# Nanobody replacements against dynein light chain

Target, dynein light chain: MDTKDAPTSGTPSDVGVTTATPPKATIKNVDMSEEMQQESIEIAIKAMEQFQIEKDIAAHCKREFDKKYGPTWHVVVGKNFGSYVTHETKHFIYFYVGPLALLIWKS

Starting nanobody binder (numbered sequentially): QVQLVESGGGLVQAGGSLRLSCAASGATSSLVASTWFRQAPGKEREFVAAVIGSGGSTTYLPSVKGRFTISRDNAKNTVYLQMSSLKPEDTAVYYCGGLFRSYDNPGDYDYYWGQGTQVTVSS

This is the structural model for those sequences.
């Protein structure tokens, strides 16, 4: 019987259960410094570790960006959406963490 | 591929200190960000600390701020979590996560988790 999928009782800490499947962050479109890009990804991962609902993930990311970089940031989180936005120069990123898309911008 | 290995866990008395290490092997690029999480049995996984970017920006869980210090040695691709004034409620498995630039696609990043290291704080 294969148990590699199983975040079962017998495999507590090394199974993807504790961290989910290791995420890959893929940047689809960006106008943002590299350091801010890295911050976007880390903030997203932190939010996804704390919240399961896309709206709550988006809210957390927005608040973190407003706090760190000043208002006013906007965030959309989902798996399948279209978007068209106007943003401040150097303040836009569209990326995936695993299957989840995140759009973060300032205007 | 990249493997993150945590070490430095163990049993320690309340008020004591431990230094956790997270060493990356197999990386073709530098570690650009790192995060520590912890999970006690039967509890939710909890963010502990992160260090991001070349400027070394750090963020901490409020309950560990002032007691824990995250740091990074880019030459060794290693992240440290210095823990002091440890309390029984700090008992958990500590996991290291690391963000690396993807070798194959410059616009992508890969995030890896380690296996965890046990920290047990006795009263």
């Amino acid at each position: 019987m294969d148990t590699k999928d199983a975040p079962t009782s017998g495999t507590p800490s090394d199974v993807g259960v504790t961290t989910a499947t290791p995420p890959k962050a893929t940047i689809k479109n960006v106008d943002m410094s590299e350091e801010m890009q890295q911050e976007s990804i880390e903030i997203a991962i932190k939010a996804m570790e704390q919240f399961q609902i896309e709206k709550d993930i988006a809210a957390h990311c927005k608040r973190e960006f407003d706090k760190k970089y000043g208002p006013t940031w906007h965030v959309v989180v989902g798996k399948n959406f279209g978007s068209y936005v106007t943003h401040e120069t150097k303040h836009f990123i569209y990326f995936y963490v695993g299957p989840l898309a995140l759009l973060i911008w300032k205007s | 591929q990249v493997q993150l290995v945590e070490s430095g866990g163990g049993l320690v008395q309340a008020g004591g200190s431990l230094r956790l290490s997270c060493a990356a092997s197999g990386a073709t690029s530098s570690l650009v960000a790192s995060t520590w999480f912890r999970q006690a049995p039967g509890k939710e996984r909890e963010f502990v600390a992160a260090v991001i970017g070349s400027g070394g920006s750090t963020t901490y869980l409020p309950s560990v701020k002032g007691r824990f210090t995250i740091s990074r040695d880019n030459a060794k691709n290693t992240v440290y979590l210095q823990m002091s004034s440890l309390k029984p409620e700090d008992t958990a498995v500590y996991y290291c996560g690391g963000l690396f630039r993807s070798y194959d696609n410059p616009g992508d990043y890969d995030y890896y988790w380690g296996q965890g290291t046990q920290v047990t704080v006795s009263s």

All structures and binding effects here are predicted by evaluating modelled interfaces, not measured.

## Step 1: Arg101His/Tyr109Phe

Q: In the binder's CDR3, Arg101 forms a salt bridge with target Glu34. Tyr109 pairs backbones with target Ala25 and touches Ile27, Gln38 and Ile41. Does Arg101His/Tyr109Phe hurt or help predicted binding?

A: It hurts, and the starting design remains the incumbent, the best so far. The variant cannot be placed reliably. Losing either the charge or the hydroxyl could be responsible.

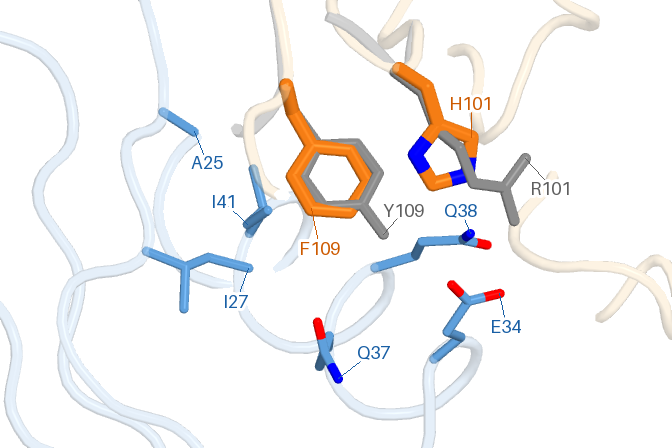
Arg101His/Tyr109Phe near target Glu34, Ala25 and Ile41, with old side chains gray, new ones orange and target residues blue. In every panel, a dashed line is a polar contact in that particular model; only those that persist from model to model count as bonds in the text.

## Step 2: Tyr109Met/Tyr111Val

Q: Like Tyr109, binder Tyr111 makes a backbone hydrogen bond, in its case to target Pro23, and it also touches Ile45. With Tyr109Met/Tyr111Val, is the binder predicted to become less sticky?

A: Yes, far less. No dependable pose emerges. Methionine and valine may cover the target's isoleucines less well than two aromatic rings.

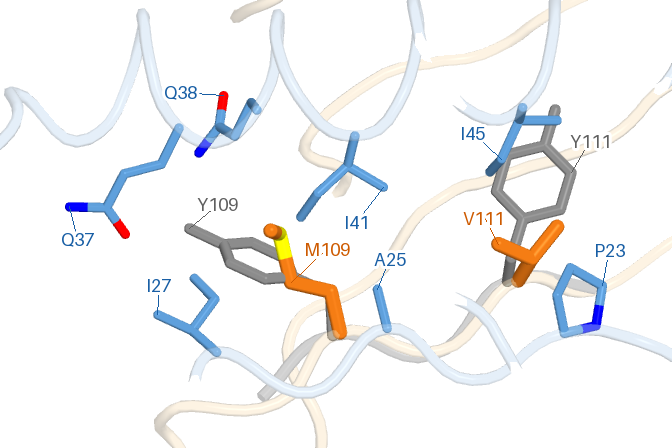
Tyr109Met/Tyr111Val beside target Pro23, Ala25, Ile41 and Ile45.

## Step 3: Ile52Leu/Ser57Pro

Q: In CDR2, Ile52 rests against the target's helical Gln38, Glu39 and Glu42, while Ser57 hydrogen-bonds to Lys68. Does Ile52Leu/Ser57Pro weaken the modelled interaction?

A: Yes, greatly, leaving the binding geometry uncertain. Proline removes a hydroxyl and constrains the backbone, though leucine's different branching may also matter.

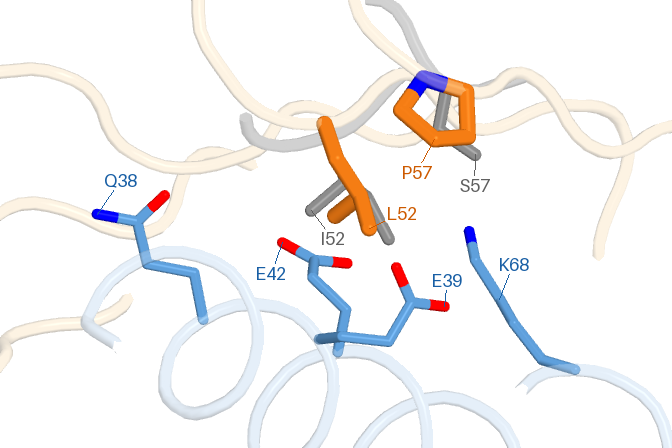
Ile52Leu/Ser57Pro with target Gln38, Glu39, Glu42 and Lys68.

## Step 4: Ile52Arg

Q: Binder Ile52 offers only hydrocarbon to target Gln38, Glu39 and Glu42. Is the predicted effect of Ile52Arg on affinity enhancing, neutral or detrimental?

A: Enhancing, and this becomes the incumbent. Arg52 forms salt bridges with target Glu39 and Glu42 and touches Glu35 and Gln38. The pose shifts: binder Ser54 gains hydrogen bonds to target Glu34, while Arg101 loses its bridge and framework Phe37 and Phe47 lose contacts. Matching the acidic helix probably outweighs those losses and the nearby positive charge of target Lys68.

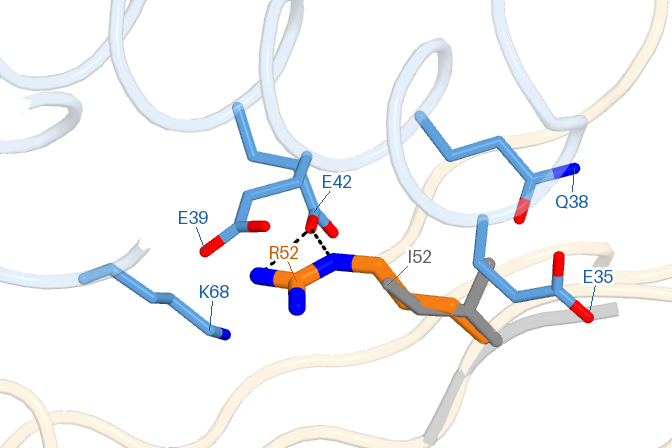
Ile52Arg among target Glu35, Glu39, Glu42 and Lys68.

## Step 5: Gly55Arg

Q: Gly55 in CDR2 has no persistent target contact. Any predicted binding benefit from Gly55Arg?

A: No benefit and no harm, so the incumbent stays. Arg55 finds no lasting partner either, suggesting that positive charge needs precise placement to help.

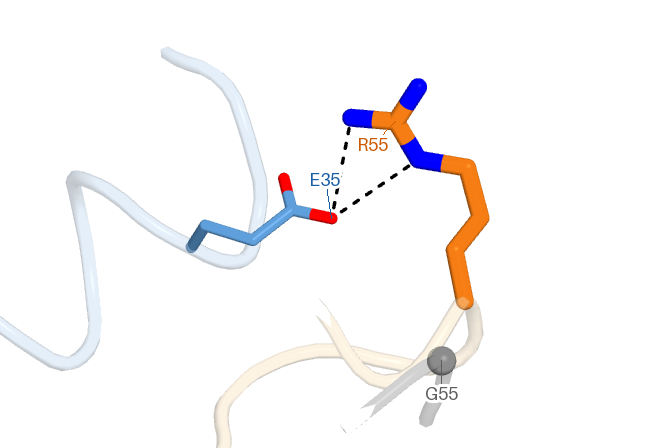
Gly55Arg near target Glu35.

## Step 6: Thr59Trp/Gly107Asn

Q: Thr59 in CDR2 makes no regular target contact, and Gly107 in CDR3 pairs backbones with target Ile27. Does Thr59Trp/Gly107Asn hurt or help predicted binding?

A: It helps, and both replacements join the incumbent. Trp59 reaches target Glu35 and Lys68, while Asn107 keeps the backbone bond and also leans on Ile27. In the shifted pose, binder Ser57 hydrogen-bonds to Glu35. Added contact surface is a plausible reason, but neither replacement is isolated.

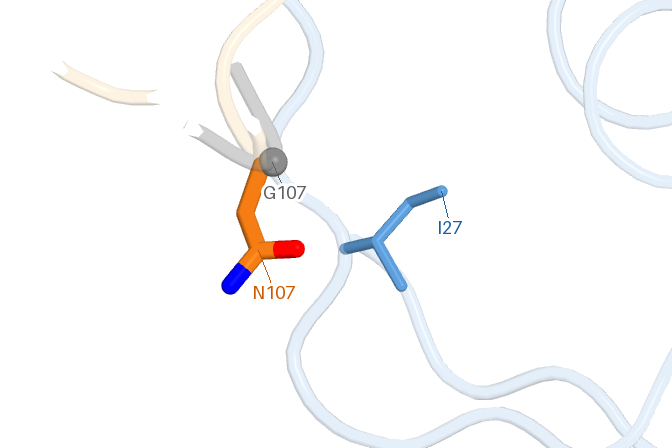
Gly107Asn beside target Ile27.

## Step 7: Arg52Ser

Q: Binder Arg52 bridges to target Glu39 and Glu42. With Arg52Ser, is the binder predicted to become less sticky?

A: Yes, much less. The model finds no convincing arrangement. Serine lacks both the charge and the reach that appear to anchor CDR2 on the helix.

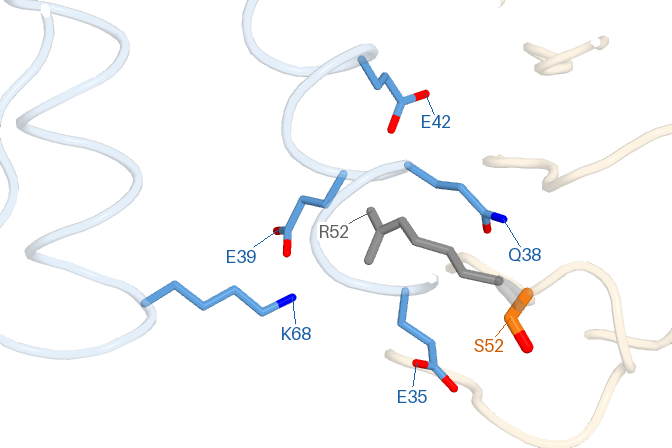
Arg52Ser with target Glu35, Glu39 and Glu42.

## Step 8: Val32Phe

Q: Val32 in CDR1 sits against target Gln38. Does Val32Phe weaken the modelled interaction?

A: Yes, severely. Phe32 touches both Gln38 and Glu34 of the target, while binder Asn107 loses its packing against Ile27. The contacts do not explain so large a drop, though a bulky nonpolar ring may suit this polar spot poorly.

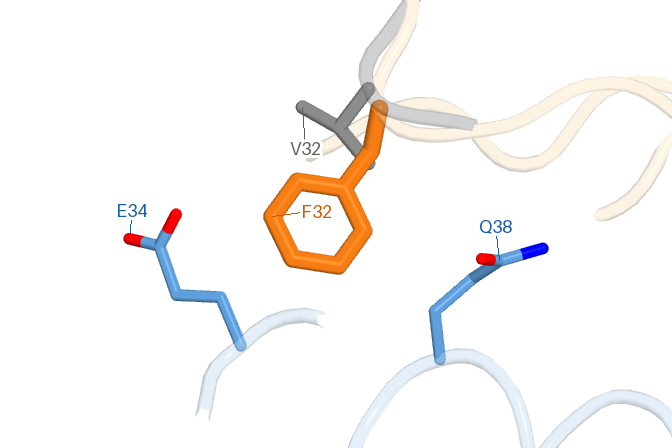
Val32Phe next to target Glu34 and Gln38.

## Step 9: Gly53Ser/Tyr109Trp

Q: The backbone of CDR2's Gly53 hydrogen-bonds to target Gln38. Binder Tyr109 pairs with Ala25 and now lies against Ile27 and Ile41. Is Gly53Ser/Tyr109Trp predicted to be enhancing, neutral or detrimental?

A: Strongly detrimental, with no trustworthy pose. Both replacements add bulk, so crowding at either position is possible.

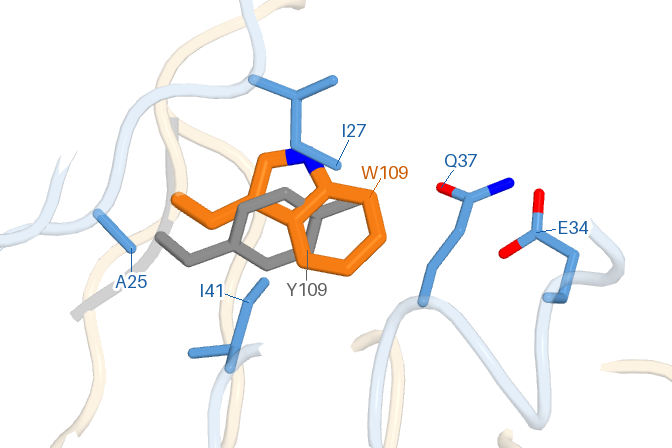
Tyr109Trp with target Ala25, Ile27 and Ile41.

## Step 10: Ser54Lys/Tyr111Lys

Q: Binder Ser54 hydrogen-bonds to target Glu34. Tyr111 now bonds to target Pro23 and Glu42 and contacts Ile45 and Lys46. Any predicted benefit from Ser54Lys/Tyr111Lys?

A: None. It is a major liability, and the pose is unresolved. Despite the nearby glutamates, two lysines apparently cannot replace the hydroxyls and the ring. Lys111 might also be repelled by target Lys46.

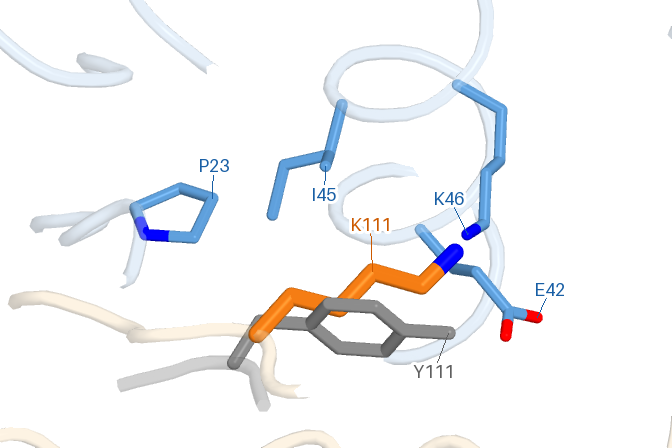
Tyr111Lys near target Pro23, Glu42, Ile45 and Lys46.

## Step 11: Gly53Phe/Ser54Thr

Q: Binder Gly53 and Ser54 hydrogen-bond to target Gln38 and Glu34, respectively. Does Gly53Phe/Ser54Thr hurt or help predicted binding?

A: It hurts badly. Phe53 has no stable contact, and Thr54 bonds to Gln38 instead, touching Glu34 and Glu35. The binder shifts, and its Thr35 loses a hydrogen bond to target Glu42. The altered loop probably no longer seats against the helix as before.

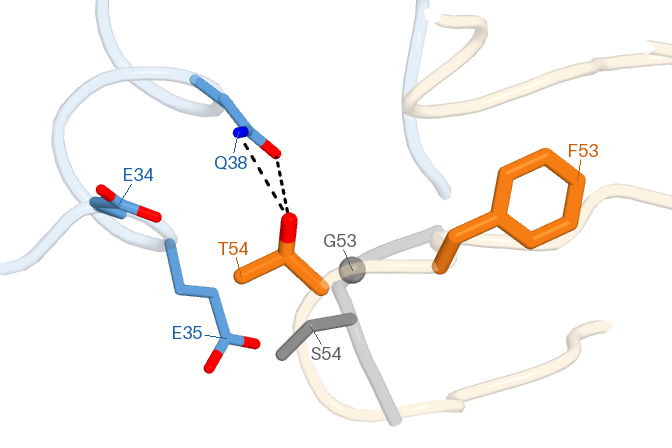
Gly53Phe/Ser54Thr with target Glu34, Glu35 and Gln38.

## Step 12: Gly53Ile

Q: Binder Gly53 holds target Gln38 through its backbone alone. With Gly53Ile, is the binder predicted to become less sticky?

A: Yes, far less. Ile53 loses that bond, and the shifted binder again gives up the link from its Thr35 to target Glu42. New salt bridges from binder Arg52 and Arg101 do not compensate. This single replacement suggests that the position needs glycine's small size or backbone freedom.

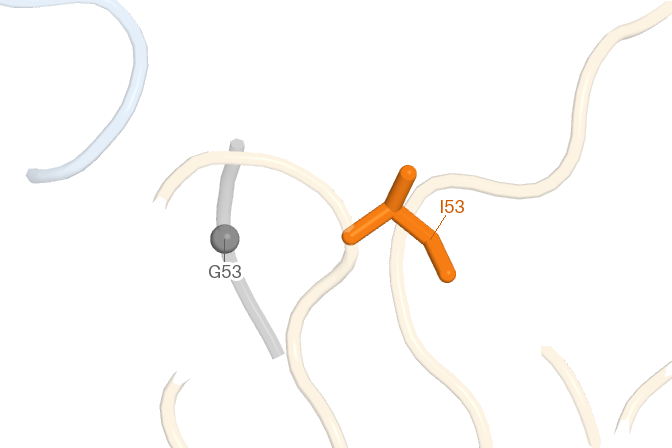
Gly53Ile, with no target residue close enough to be drawn.

## Step 13: Asp108Ile/Tyr109Arg

Q: In CDR3, Asp108 hydrogen-bonds to Thr26 on the target's strand, and Tyr109 covers Ile27 and Ile41. Does Asp108Ile/Tyr109Arg weaken the modelled interaction?

A: Yes, sharply, and no pose can be relied on. The likely problem is reversed chemistry: a nonpolar group replaces a hydrogen-bond acceptor, and a charge faces hydrophobic residues.

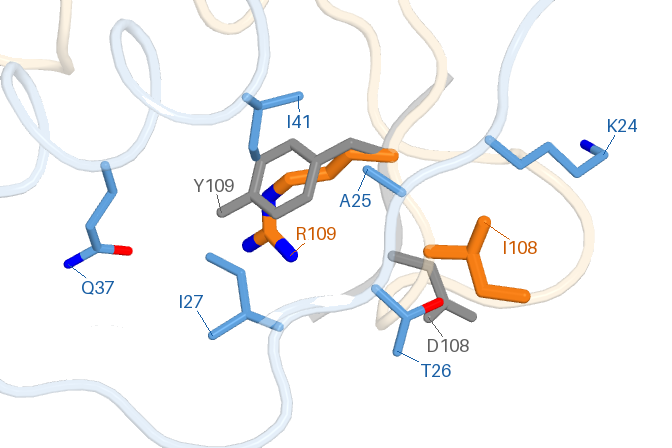
Asp108Ile/Tyr109Arg beside target Thr26, Ile27 and Ile41.

## Step 14: Ala33Pro/Tyr109Phe

Q: Ala33 in CDR1 touches target Gln38, while binder Tyr109 meets Ala25, Ile27 and Ile41. Is Ala33Pro/Tyr109Phe predicted to be enhancing, neutral or detrimental?

A: Very detrimental. The binder adopts a different pose, with Pro33 out of steady contact. Phe109 keeps tyrosine's partners and adds Gln38. Proline may distort CDR1, but Tyr109Phe also appears in the weaker variant of step 1, so the missing hydroxyl remains a suspect.

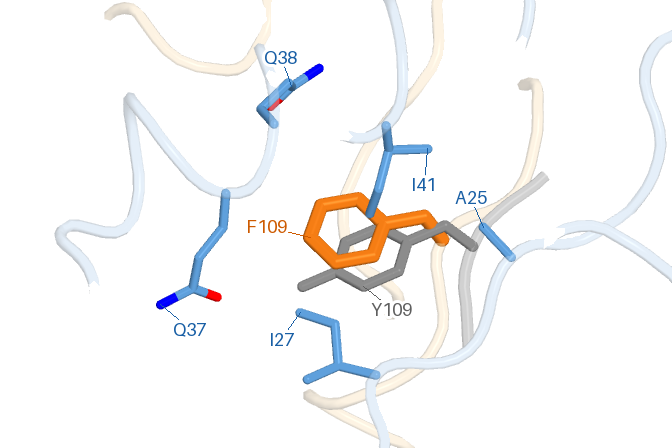
Tyr109Phe with target Ala25, Ile27, Gln38 and Ile41.

## Step 15: Arg52Tyr

Q: Binder Arg52 lies along target Glu35 and Gln38 and pairs its charge with Glu39 and Glu42. Any predicted benefit from Arg52Tyr?

A: None. It is a liability. The pose shifts, Tyr52 only grazes Glu42, and binder Trp59 loses target Glu35. Isoleucine, serine and tyrosine all trail arginine here, which points to charge and reach rather than bulk alone.

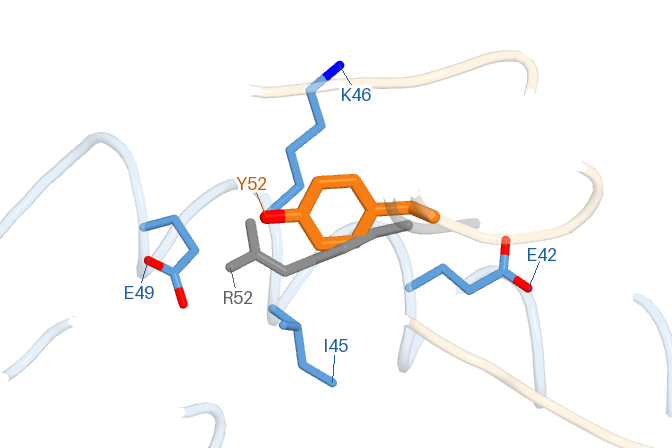
Arg52Tyr with target Glu42, Ile45 and Lys46.

## Step 16: Ser54Asp

Q: Binder Ser54 bonds to target Glu34 through both backbone and side chain. Does Ser54Asp hurt or help predicted binding?

A: It hurts. Asp54 loses those bonds and puts a negative charge beside Glu34. Binder Arg101 regains its bridge to that glutamate, apparently too little to offset the lost bonds and likely repulsion.

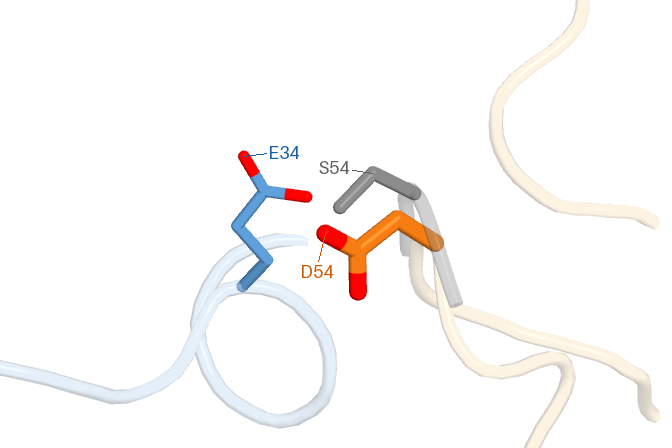
Ser54Asp beside target Glu34.

## Step 17: Trp59Thr/Asp110Tyr

Q: Binder Trp59 touches target Glu35 and Lys68, and Asp110 in CDR3 forms a salt bridge with target Lys24. With Trp59Thr/Asp110Tyr, is the binder predicted to become less sticky?

A: No, about equally sticky, so the incumbent stays. Thr59 loses contact, Tyr110 rests against Lys24, and binder Asp108 takes over the salt bridge. A loss at 59 may cancel a gain at 110, or both may matter little.

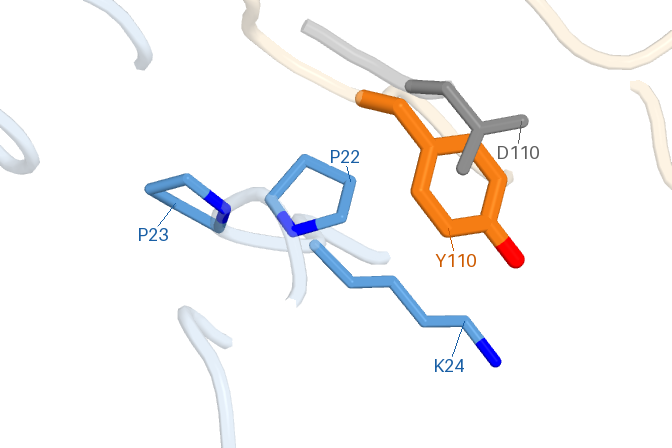
Asp110Tyr near target Pro22, Pro23 and Lys24.

## Step 18: Ala33Ser/Asp110Tyr

Q: Binder Ala33 contacts target Gln38, and Asp110 bridges to target Lys24. Does Ala33Ser/Asp110Tyr weaken the modelled interaction?

A: No, it tightens, and this becomes the incumbent. Ser33 keeps the Gln38 contact. Tyr110 again lies against Lys24 while Asp108 supplies the bridge, although Asn107 loses its packing against target Ile27. Giving the lysine both a ring and a charge partner may help. The comparison with step 17 cannot separate the value of Ser33 from that of keeping Trp59.

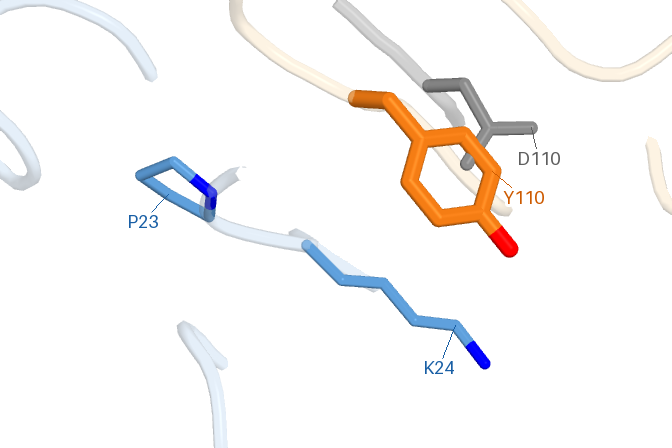
Asp110Tyr beside target Pro23 and Lys24.

## The final design

The best design overall carries Ala33Ser/Ile52Arg/Thr59Trp/Gly107Asn/Asp110Tyr. Its predicted binding is far better than the starting design's, and its interface is modelled with confidence.

Final sequence: QVQLVESGGGLVQAGGSLRLSCAASGATSSLVSSTWFRQAPGKEREFVAAVRGSGGSTWYLPSVKGRFTISRDNAKNTVYLQMSSLKPEDTAVYYCGGLFRSYDNPNDYYYYWGQGTQVTVSS

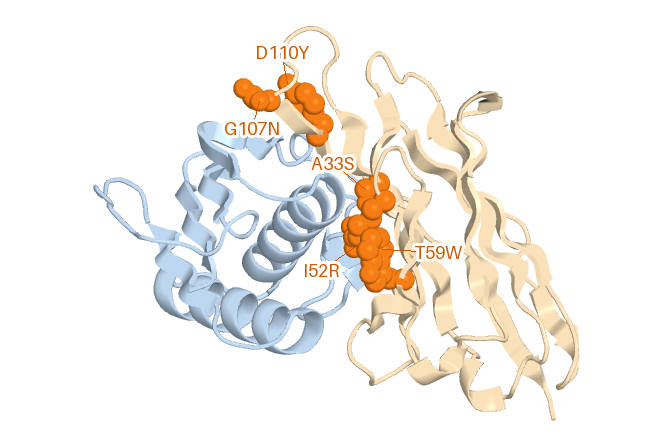
The final complex, with the target pale blue, the binder pale orange and side chains that differ from the start as orange spheres.

## What this target wants from a binder

Against the target's acidic helix, the predictions favor a long, positive side chain at binder position 52, where arginine finally bridges to Glu42 and touches Glu35 and Glu39. They favor glycine at 53, whose backbone bonds to Gln38, and a small hydrogen-bond donor at 54 for Glu34. Compact residues at binder positions 32 and 33 sit against Gln38, with Thr35 bonding to Glu42 and Trp59 covering Glu35.

Along the target's Pro23 to Ile27 stretch, the predictions favor CDR3 backbone pairing through binder positions 107, 109 and 111. Tyrosines at 109 and 111 cover target Ile27, Ile41 and Ile45. Every variant altering either fares worse, though always with a second replacement present. Target Lys24 appears well served by an acid at binder position 108 and a ring at 110.

The predictions argue against bulk at binder positions 32 and 53, a negative charge at 54, and giving up the arginine at 52. Less certainly, they disfavor proline at 33 or 57 and charged residues in place of the tyrosines at 109 and 111.